The binder covers a largely helical surface near the C-terminus of its target, 8-oxo-dGTP diphosphatase from Micrococcales, along with a connecting loop and part of a nearby strand. All structures and binding effects described here are computed, and only experiments could confirm them.

Target sequence: MLVRAGCVILVHRSPSRARYPNFWDFPGGHLEPGERGGQALVRELREELNVQITAPAGQAILTRQNAEMFQEVWLVEKFDGDSVNAAPDEHNATGWFGLEEAISLNLADSNYTALFTQFLA

Starting minibinder, 90 residues: SLLKLIVKFAKKEFGVDENVDEAYFLNYAGILYRIFMKFLEIFKGNKKLVMKFLKKQAKKLKKLYKKGVDPNDVQGLVQEARDELKKELN

Predicted structure:
């Protein structure tokens, strides 16, 4: 979850994606072999948005697990570069959203609303 | 703000007290807010009409909320509520 000036950047998943097509989601992705969560986040944000971060420390702001996946969401408040859609095959749009607009989106996970309320307010 | 209006409305409709899981409630209020925004689009900004039809959807969400259903498992209700409203207006 990249935050700047009370806004969050989100990515719109392409209609061609197998999972959650046409949903707004956090930028990120799967771990690669030998990769830790922080390293994956640094790589994914460069690949998807062309932004550079220091790997986050401490705890994820959201951890979710079900039968098919384990998900962590991390807070990032400091980054370098201007965000662009660097992965147009995966996402057909990006945008910066304030609290009310972010909550109104067709979100990939309805559990994101509380995160927006906590960190964008 | 419209968000504050809907959060306040959801607190009243769900009977939320001081001991609720704030995140769990807010995630449900977010679903209701998304339904509200879809209804607002259909009624071209007429909030009075939106609130009239929104109460039925709030009662549906209240039942699931009280059962402890994961908010992610009920987000399909936004599309269902929109479809139900359009059918009702025919």
């Amino acid at each position: 979850m990249l935050v700047r000036a009370g806004c969050v950047i989100l990515v719109h998943r392409s209609p061609s994606r197998a999972r959650y097509p046409n949903f707004w989601d956090f930028p990120g992705g799967h771990l690669e072999p030998g990769e830790r969560g922080g390293q994956a986040l640094v790589r994914e944000l460069r690949e998807e948005l062309n932004v550079q971060i220091t790997a986050p420390a401490g705890q994820a702001i959201l951890t979710r697990q079900n039968a098919e996946m384990f998900q962590e969401v991390w807070l990032v408040e400091k980054f370098d570069g201007d965000s662009v859609n660097a992965a147009p095959d995966e996402h057909n749009a990006t945008g910066w959203f304030g609290l009310e607009e972010a909550i109104s989106l067709n979100l990939a996970d309805s559990n994101y609303t509380a995160l927006f309320t906590q960190f964008l307010a | 703000s419209l968000l504050k209006l809907i959060v306040k409305f959801a607190k009243k409709e769900f009977g939320v007290d001081e001991n609720v899981d704030e995140a769990y409630f807010l995630n449900y209020a977010g679903i209701l807010y998304r339904i509200f925004m879809k209804f607002l689009e259909i009624f071209k900004g007429n909030k009075k009409l939106v609130m009239k039809f929104l109460k039925k959807q709030a009662k549906k969400l209240k039942k699931l909320y009280k059962k402890g259903v994961d908010p992610n498992d009920v987000q399909g209700l936004v599309q269902e509520a929109r479809d139900e409203l359009k059918k009702e207006l025919n």

Each trial makes one substitution in the binder and is compared with the baseline, the best design up to that point.

## Trial 1: position 31

Problem: What does I31Q do in the binder's second helix?

Solution: Predicted binding is much weaker. I31 rests against target S110, whereas the glutamine variant cannot be placed reliably on the target. A branched hydrocarbon probably fits this spot better than a flexible amide that needs hydrogen-bond partners.

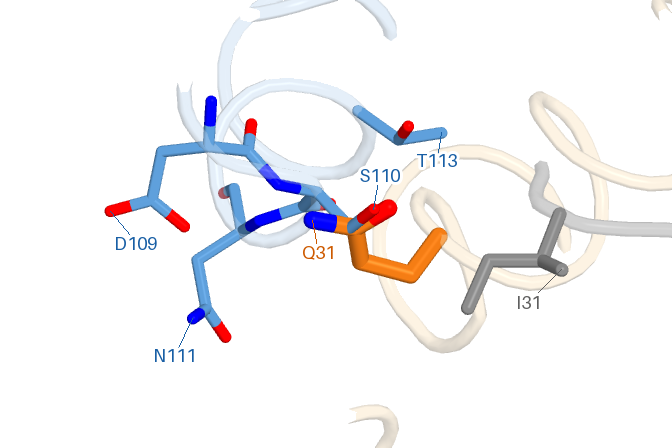
I31Q, overlaid on the earlier pose near target D109, S110, N111 and T113, with the old side chain gray, the new one orange and target residues blue. In every panel, a dashed line is a polar contact in that particular model; the text goes by what most predictions agree on, which may be fewer bonds.

## Trial 2: position 26

Problem: How does L26Q, earlier in that helix, fare?

Solution: It greatly weakens predicted binding. L26 lies against target A114 and T117, and with glutamine the binding arrangement becomes uncertain. Both target residues offer methyl groups, which likely favor a nonpolar partner.

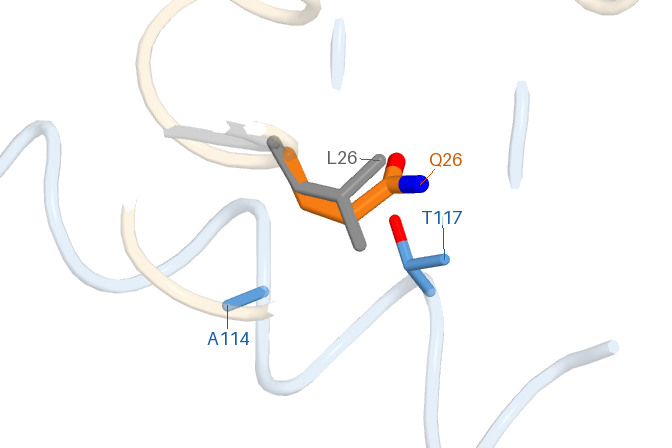
L26Q beside target A114 and T117.

## Trial 3: position 34

Problem: What follows from R34K, which keeps a positive charge in helix 2?

Solution: Binding is predicted to be weaker. R34 touches target I103 and S104 and hydrogen-bonds to S110, while lysine keeps only the S104 contact. Elsewhere, binder N27 loses its packing against target S110, Y33 its contact with target S104, and Q75 its bond to the S110 backbone. Arginine's reach and broad guanidinium group seem to matter beyond charge alone.

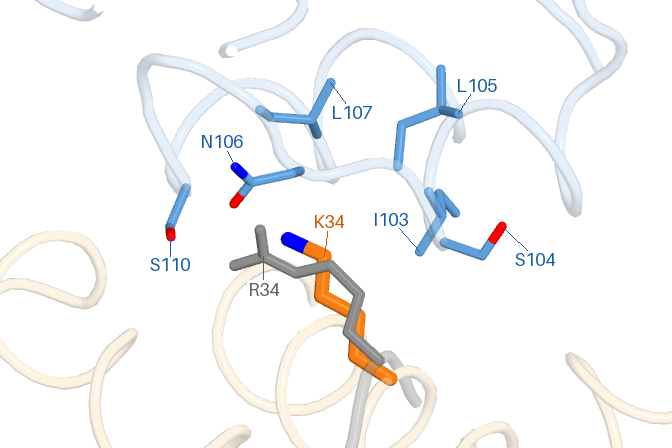
R34K with target I103, S104 and S110.

## Trial 4: position 30

Problem: What happens when G30W adds a large ring to helix 2?

Solution: Predicted binding becomes far weaker. G30 only grazes target I103 and T113, and the tryptophan variant has no dependable placement. The helix probably passes too close to the target here to admit an indole.

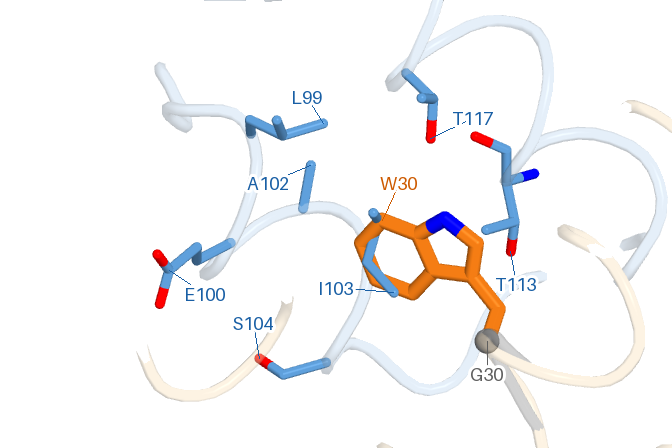
G30W, overlaid on the earlier pose near target I103 and T113.

## Trial 5: position 34

Problem: How does the aromatic substitution R34F compare?

Solution: Much weaker binding is predicted, and the complex is poorly defined. Phenylalanine cannot reproduce arginine's hydrogen bond to target S110, and its rigid ring may fit badly beside target I103 and S104.

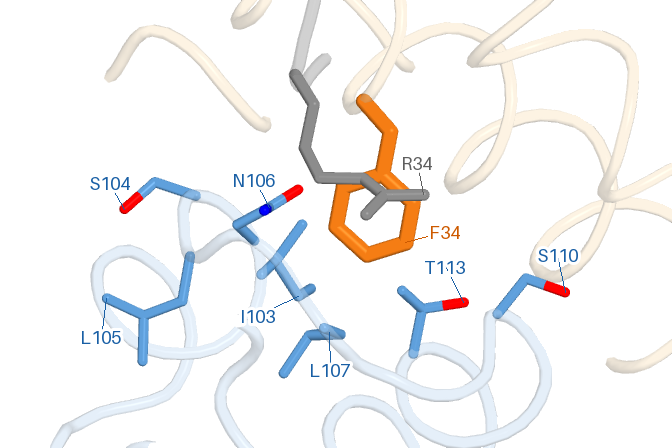
R34F with target I103, S104 and S110.

## Trial 6: position 27

Problem: What is the effect of N27Y in helix 2?

Solution: The prediction is for far weaker binding. N27 nestles against target S110 and N111, hydrogen-bonding to N111 and the backbone of A114. With tyrosine, no trustworthy arrangement emerges, perhaps because it is too large for a site that a short amide satisfies.

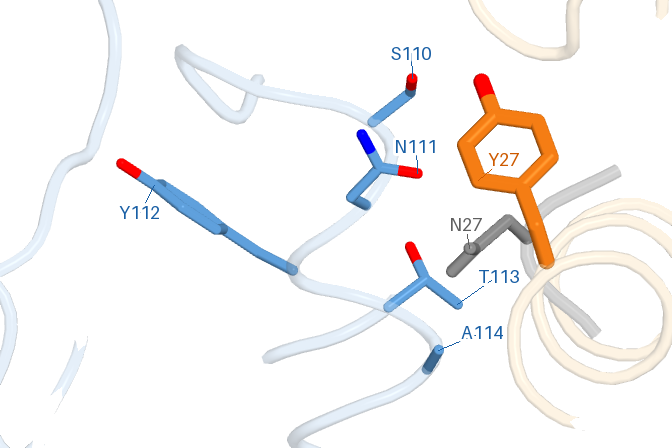
N27Y among target S110, N111 and A114.

## Trial 7: position 3

Problem: What does L3T do near the start of helix 1?

Solution: Predicted binding is weaker. L3 covers target L99, E100 and I103, but the threonine variant's position on the target is unclear. Being shorter and more polar, threonine likely covers less of this partly hydrophobic surface.

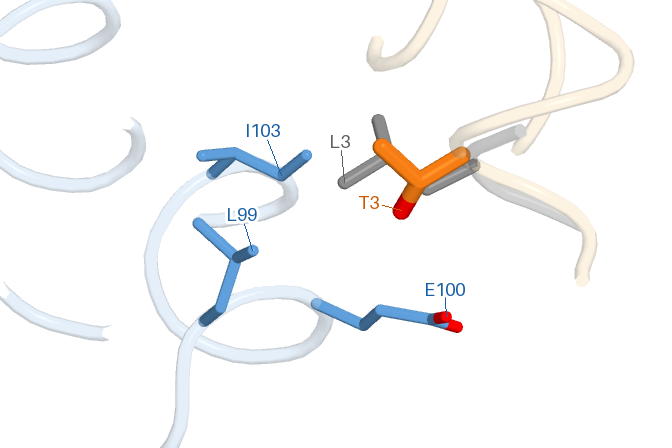
L3T beside target L99, E100 and I103.

## Trial 8: position 26

Problem: How does the binder respond to L26R?

Solution: Its predicted binding weakens, and again no clear complex is found. Arginine puts a charge where leucine meets target A114 and T117. Together with the glutamine result, this suggests a preference for a nonpolar side chain.

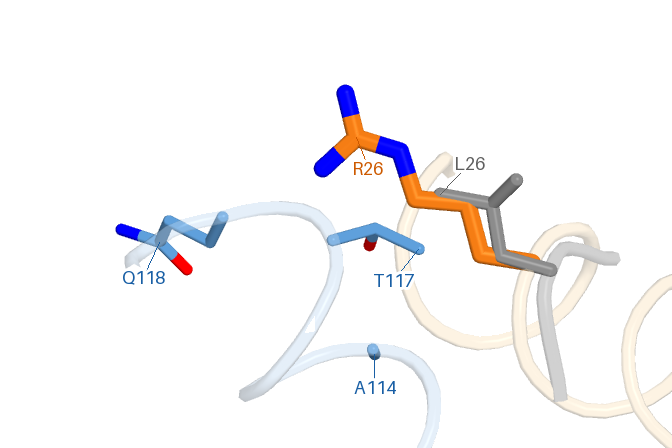
L26R near target A114, T117 and Q118.

## Trial 9: position 3

Problem: What comes of L3W?

Solution: Predicted binding is stronger. Tryptophan gives up leucine's contact with target L99, keeps E100 and I103, and reaches T113 and T117. Its broad ring spans two target helices, plausibly burying more nonpolar surface. L3W joins the baseline.

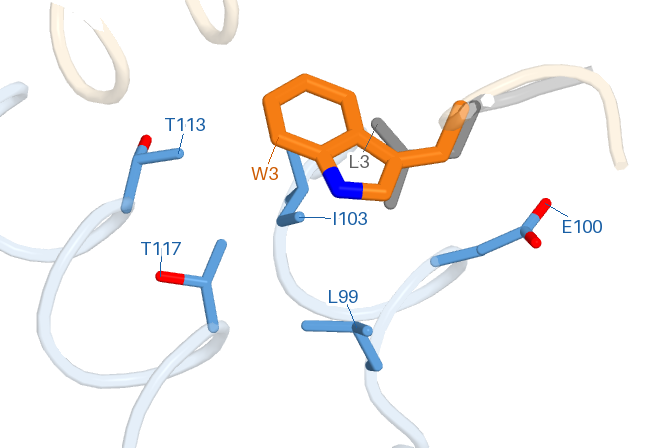
L3W with target L99, E100, I103, T113 and T117.

## Trial 10: position 72

Problem: What does N72H change in helix 4?

Solution: It strengthens predicted binding. N72 touches target D109 and hydrogen-bonds to the S110 backbone. Histidine drops that bond but keeps D109, and both packs against and hydrogen-bonds to target Y20. Relative to the L3W baseline, binder Q75 also gains packing on target S110 and a bond to the A108 backbone. An imidazole, both flat and polar, seems well matched to tyrosine. The baseline is now L3W/N72H.

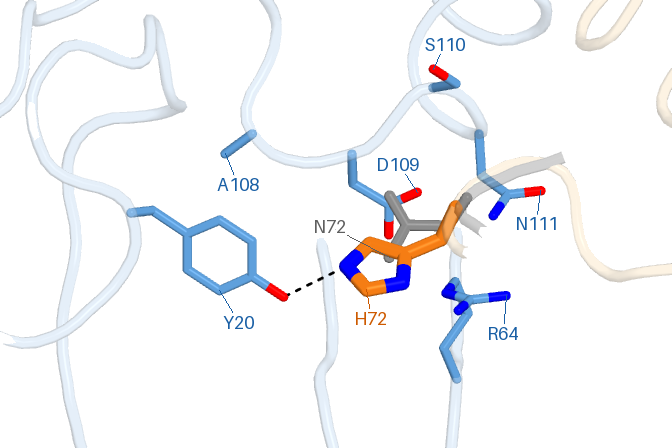
N72H with target Y20, A108, D109 and S110.

## Trial 11: position 23

Problem: What happens when A23G removes a methyl group from helix 2?

Solution: Predicted binding is essentially unchanged. Alanine and glycine both merely brush target A114, so the methyl appears to contribute little. The baseline keeps A23.

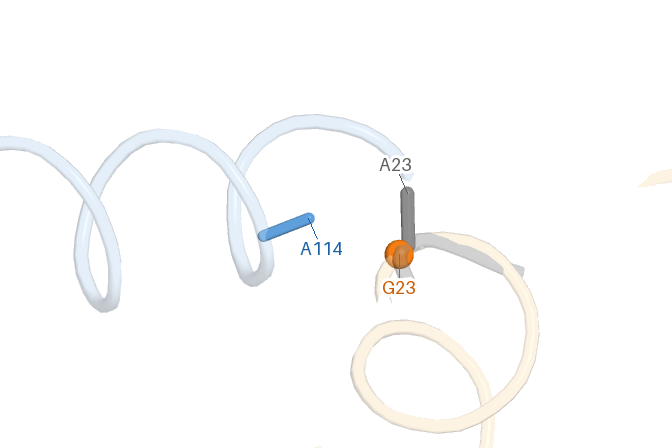
A23G beside target A114.

## Trial 12: position 3

Problem: How does W3H compare with the baseline?

Solution: Binding is expected to be much weaker. Histidine still meets target E100 and I103 but loses T113 and T117. The smaller, more polar ring apparently cannot bridge the two helices.

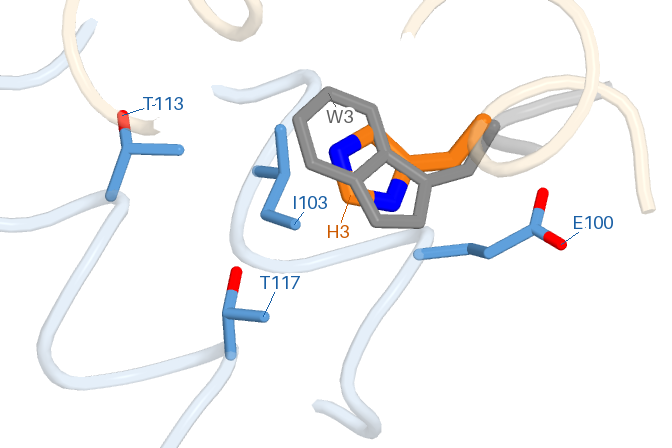
W3H with target E100, I103, T113 and T117.

## Trial 13: position 34

Problem: What does the charge reversal R34E do?

Solution: Far weaker binding is predicted, with no reliable placement. In this baseline, R34 touches target S104 and hydrogen-bonds to S110. Glutamate is shorter and cannot donate a hydrogen bond, and its charge may be unwelcome on a surface bearing target E100 and D109.

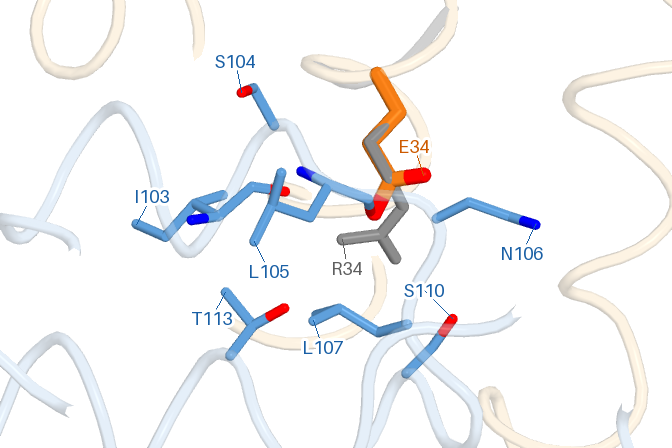
R34E, overlaid on the earlier pose near target I103, S104 and S110.

## Trial 14: position 33

Problem: What results from Y33H in helix 2?

Solution: Predicted binding stays about level. Tyrosine lies against target I103 and S104; histidine keeps I103 and hydrogen-bonds to S104 instead, while binder W3 loses contact with target E100. The gains and losses may cancel, and Y33 stays.

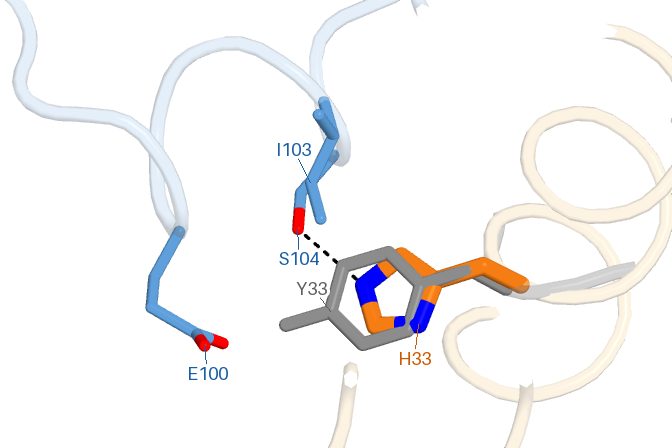
Y33H with target E100, I103 and S104.

## Trial 15: position 70

Problem: How does D70Y, in the loop before helix 4, affect the design?

Solution: Predicted binding turns much weaker. D70 forms a salt bridge with target R64 and a hydrogen bond with N111, whereas the tyrosine variant's docking is uncertain. Replacing a compact carboxylate with a bulky neutral ring probably disrupts both.

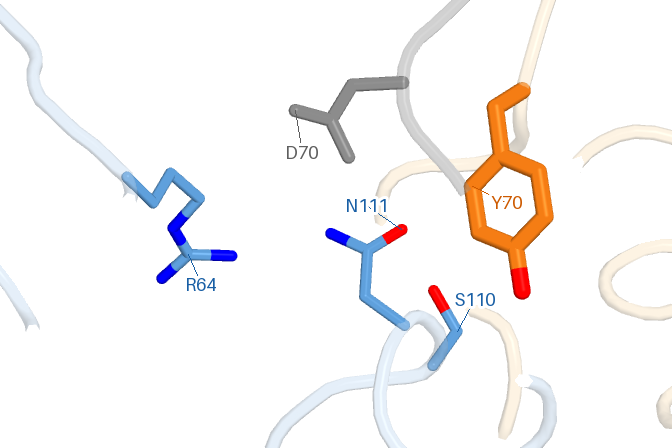
D70Y near target R64, S110 and N111.

## Trial 16: position 1

Problem: What does S1H do at the binder's N-terminus?

Solution: Weaker binding is predicted. Serine hydrogen-bonds to target E100, and histidine does so through its backbone. A small hydroxyl may suit the carboxylate better, though the contacts explain little of the difference.

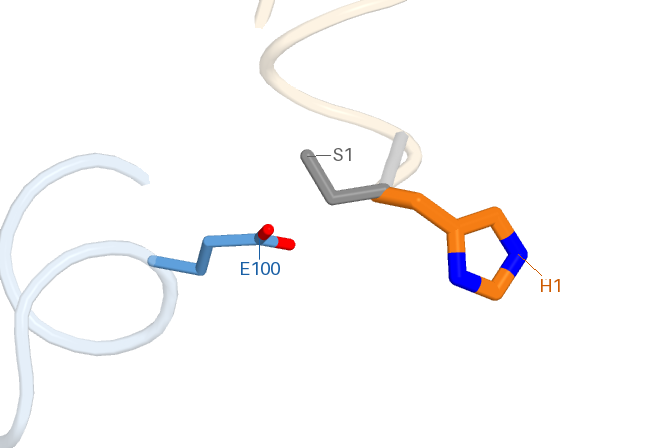
S1H beside target E100.

## Trial 17: position 3

Problem: How does another aromatic substitution, W3Y, fare?

Solution: Predicted binding is weaker. Tyrosine retains target E100 and I103 and hydrogen-bonds to T117, but loses tryptophan's packing against T113 and T117. Broad nonpolar coverage seems worth more here than the added bond.

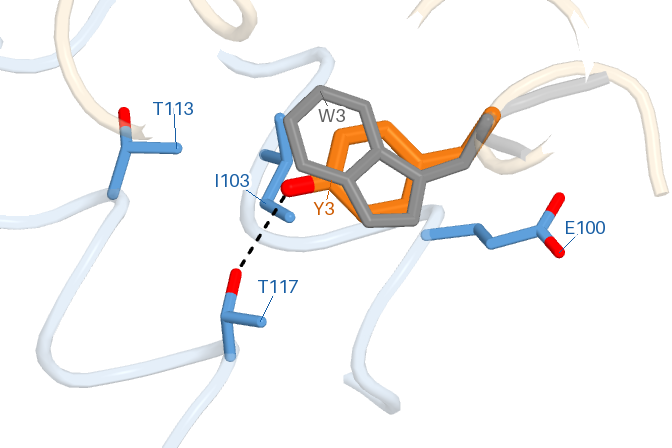
W3Y with target E100, I103, T113 and T117.

## Trial 18: position 37

Problem: What is the effect of M37H in helix 2?

Solution: There is no appreciable change in predicted binding. Methionine only skims target S104, while histidine sits against it, and binder Y33 gains a hydrogen bond to target E100. The contacts do not explain why these additions bring no benefit. M37 stays.

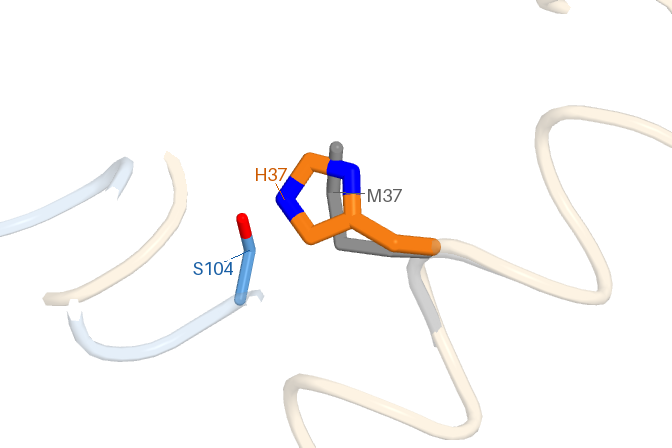
M37H beside target S104.

## Trial 19: position 27

Problem: What follows when N27D swaps an amide for a carboxylate?

Solution: The substitution weakens predicted binding. Aspartate keeps the packing against target S110 and N111 and the bond to the A114 backbone, but trades the N111 bond for one to the T113 backbone. Its size fits, so the cost may come from losing a donor or partly burying a charge.

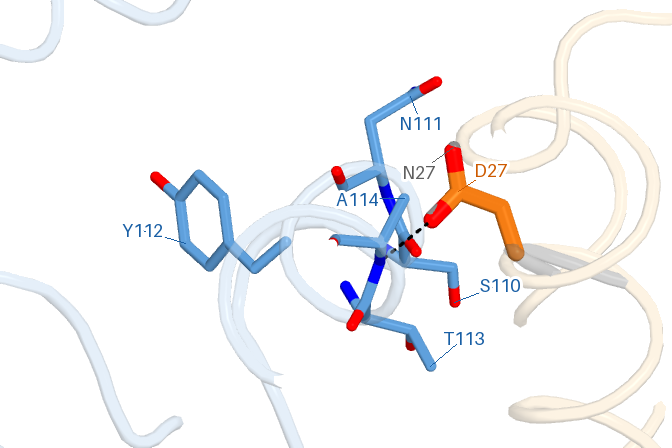
N27D among target S110, N111, T113 and A114.

## What the target wants

The best design overall is L3W/N72H. Its predicted binding is much stronger than that of the starting design, and its interface is modelled with confidence.

Final sequence: SLWKLIVKFAKKEFGVDENVDEAYFLNYAGILYRIFMKFLEIFKGNKKLVMKFLKKQAKKLKKLYKKGVDPHDVQGLVQEARDELKKELN

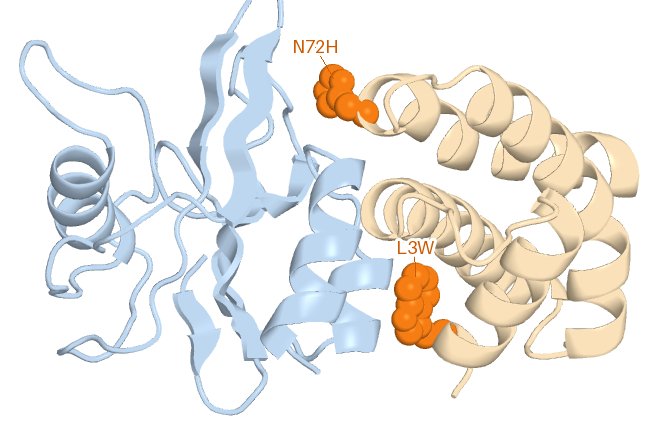
The whole final complex, with the target pale blue, the binder pale orange and the side chains changed by L3W/N72H as orange spheres.

On the target's helices, the predictions favor nonpolar coverage: tryptophan at binder position 3, spanning target E100, I103, T113 and T117, and leucine at 26, against target A114 and T117. Binder I31 supplies a further nonpolar contact at target S110.

Around target S110 and N111, they favor closely matched polar groups: a neutral amide at binder position 27, arginine at 34, and aspartate at 70, which also pairs with target R64. Histidine at 72 extends the interface to target Y20, and serine is preferred to histidine at position 1. Binder P71 and Q75 also meet this polar region but are untested. Positions 23, 33 and 37 each tolerate the one alternative tried.

The predictions argue against smaller or more polar side chains at binder position 3, polar ones at 26 and 31, bulky rings at 27, 30, 34 and 70, and negative charge at 27 and 34. Even lysine falls short of arginine at 34, so matching charge alone appears insufficient.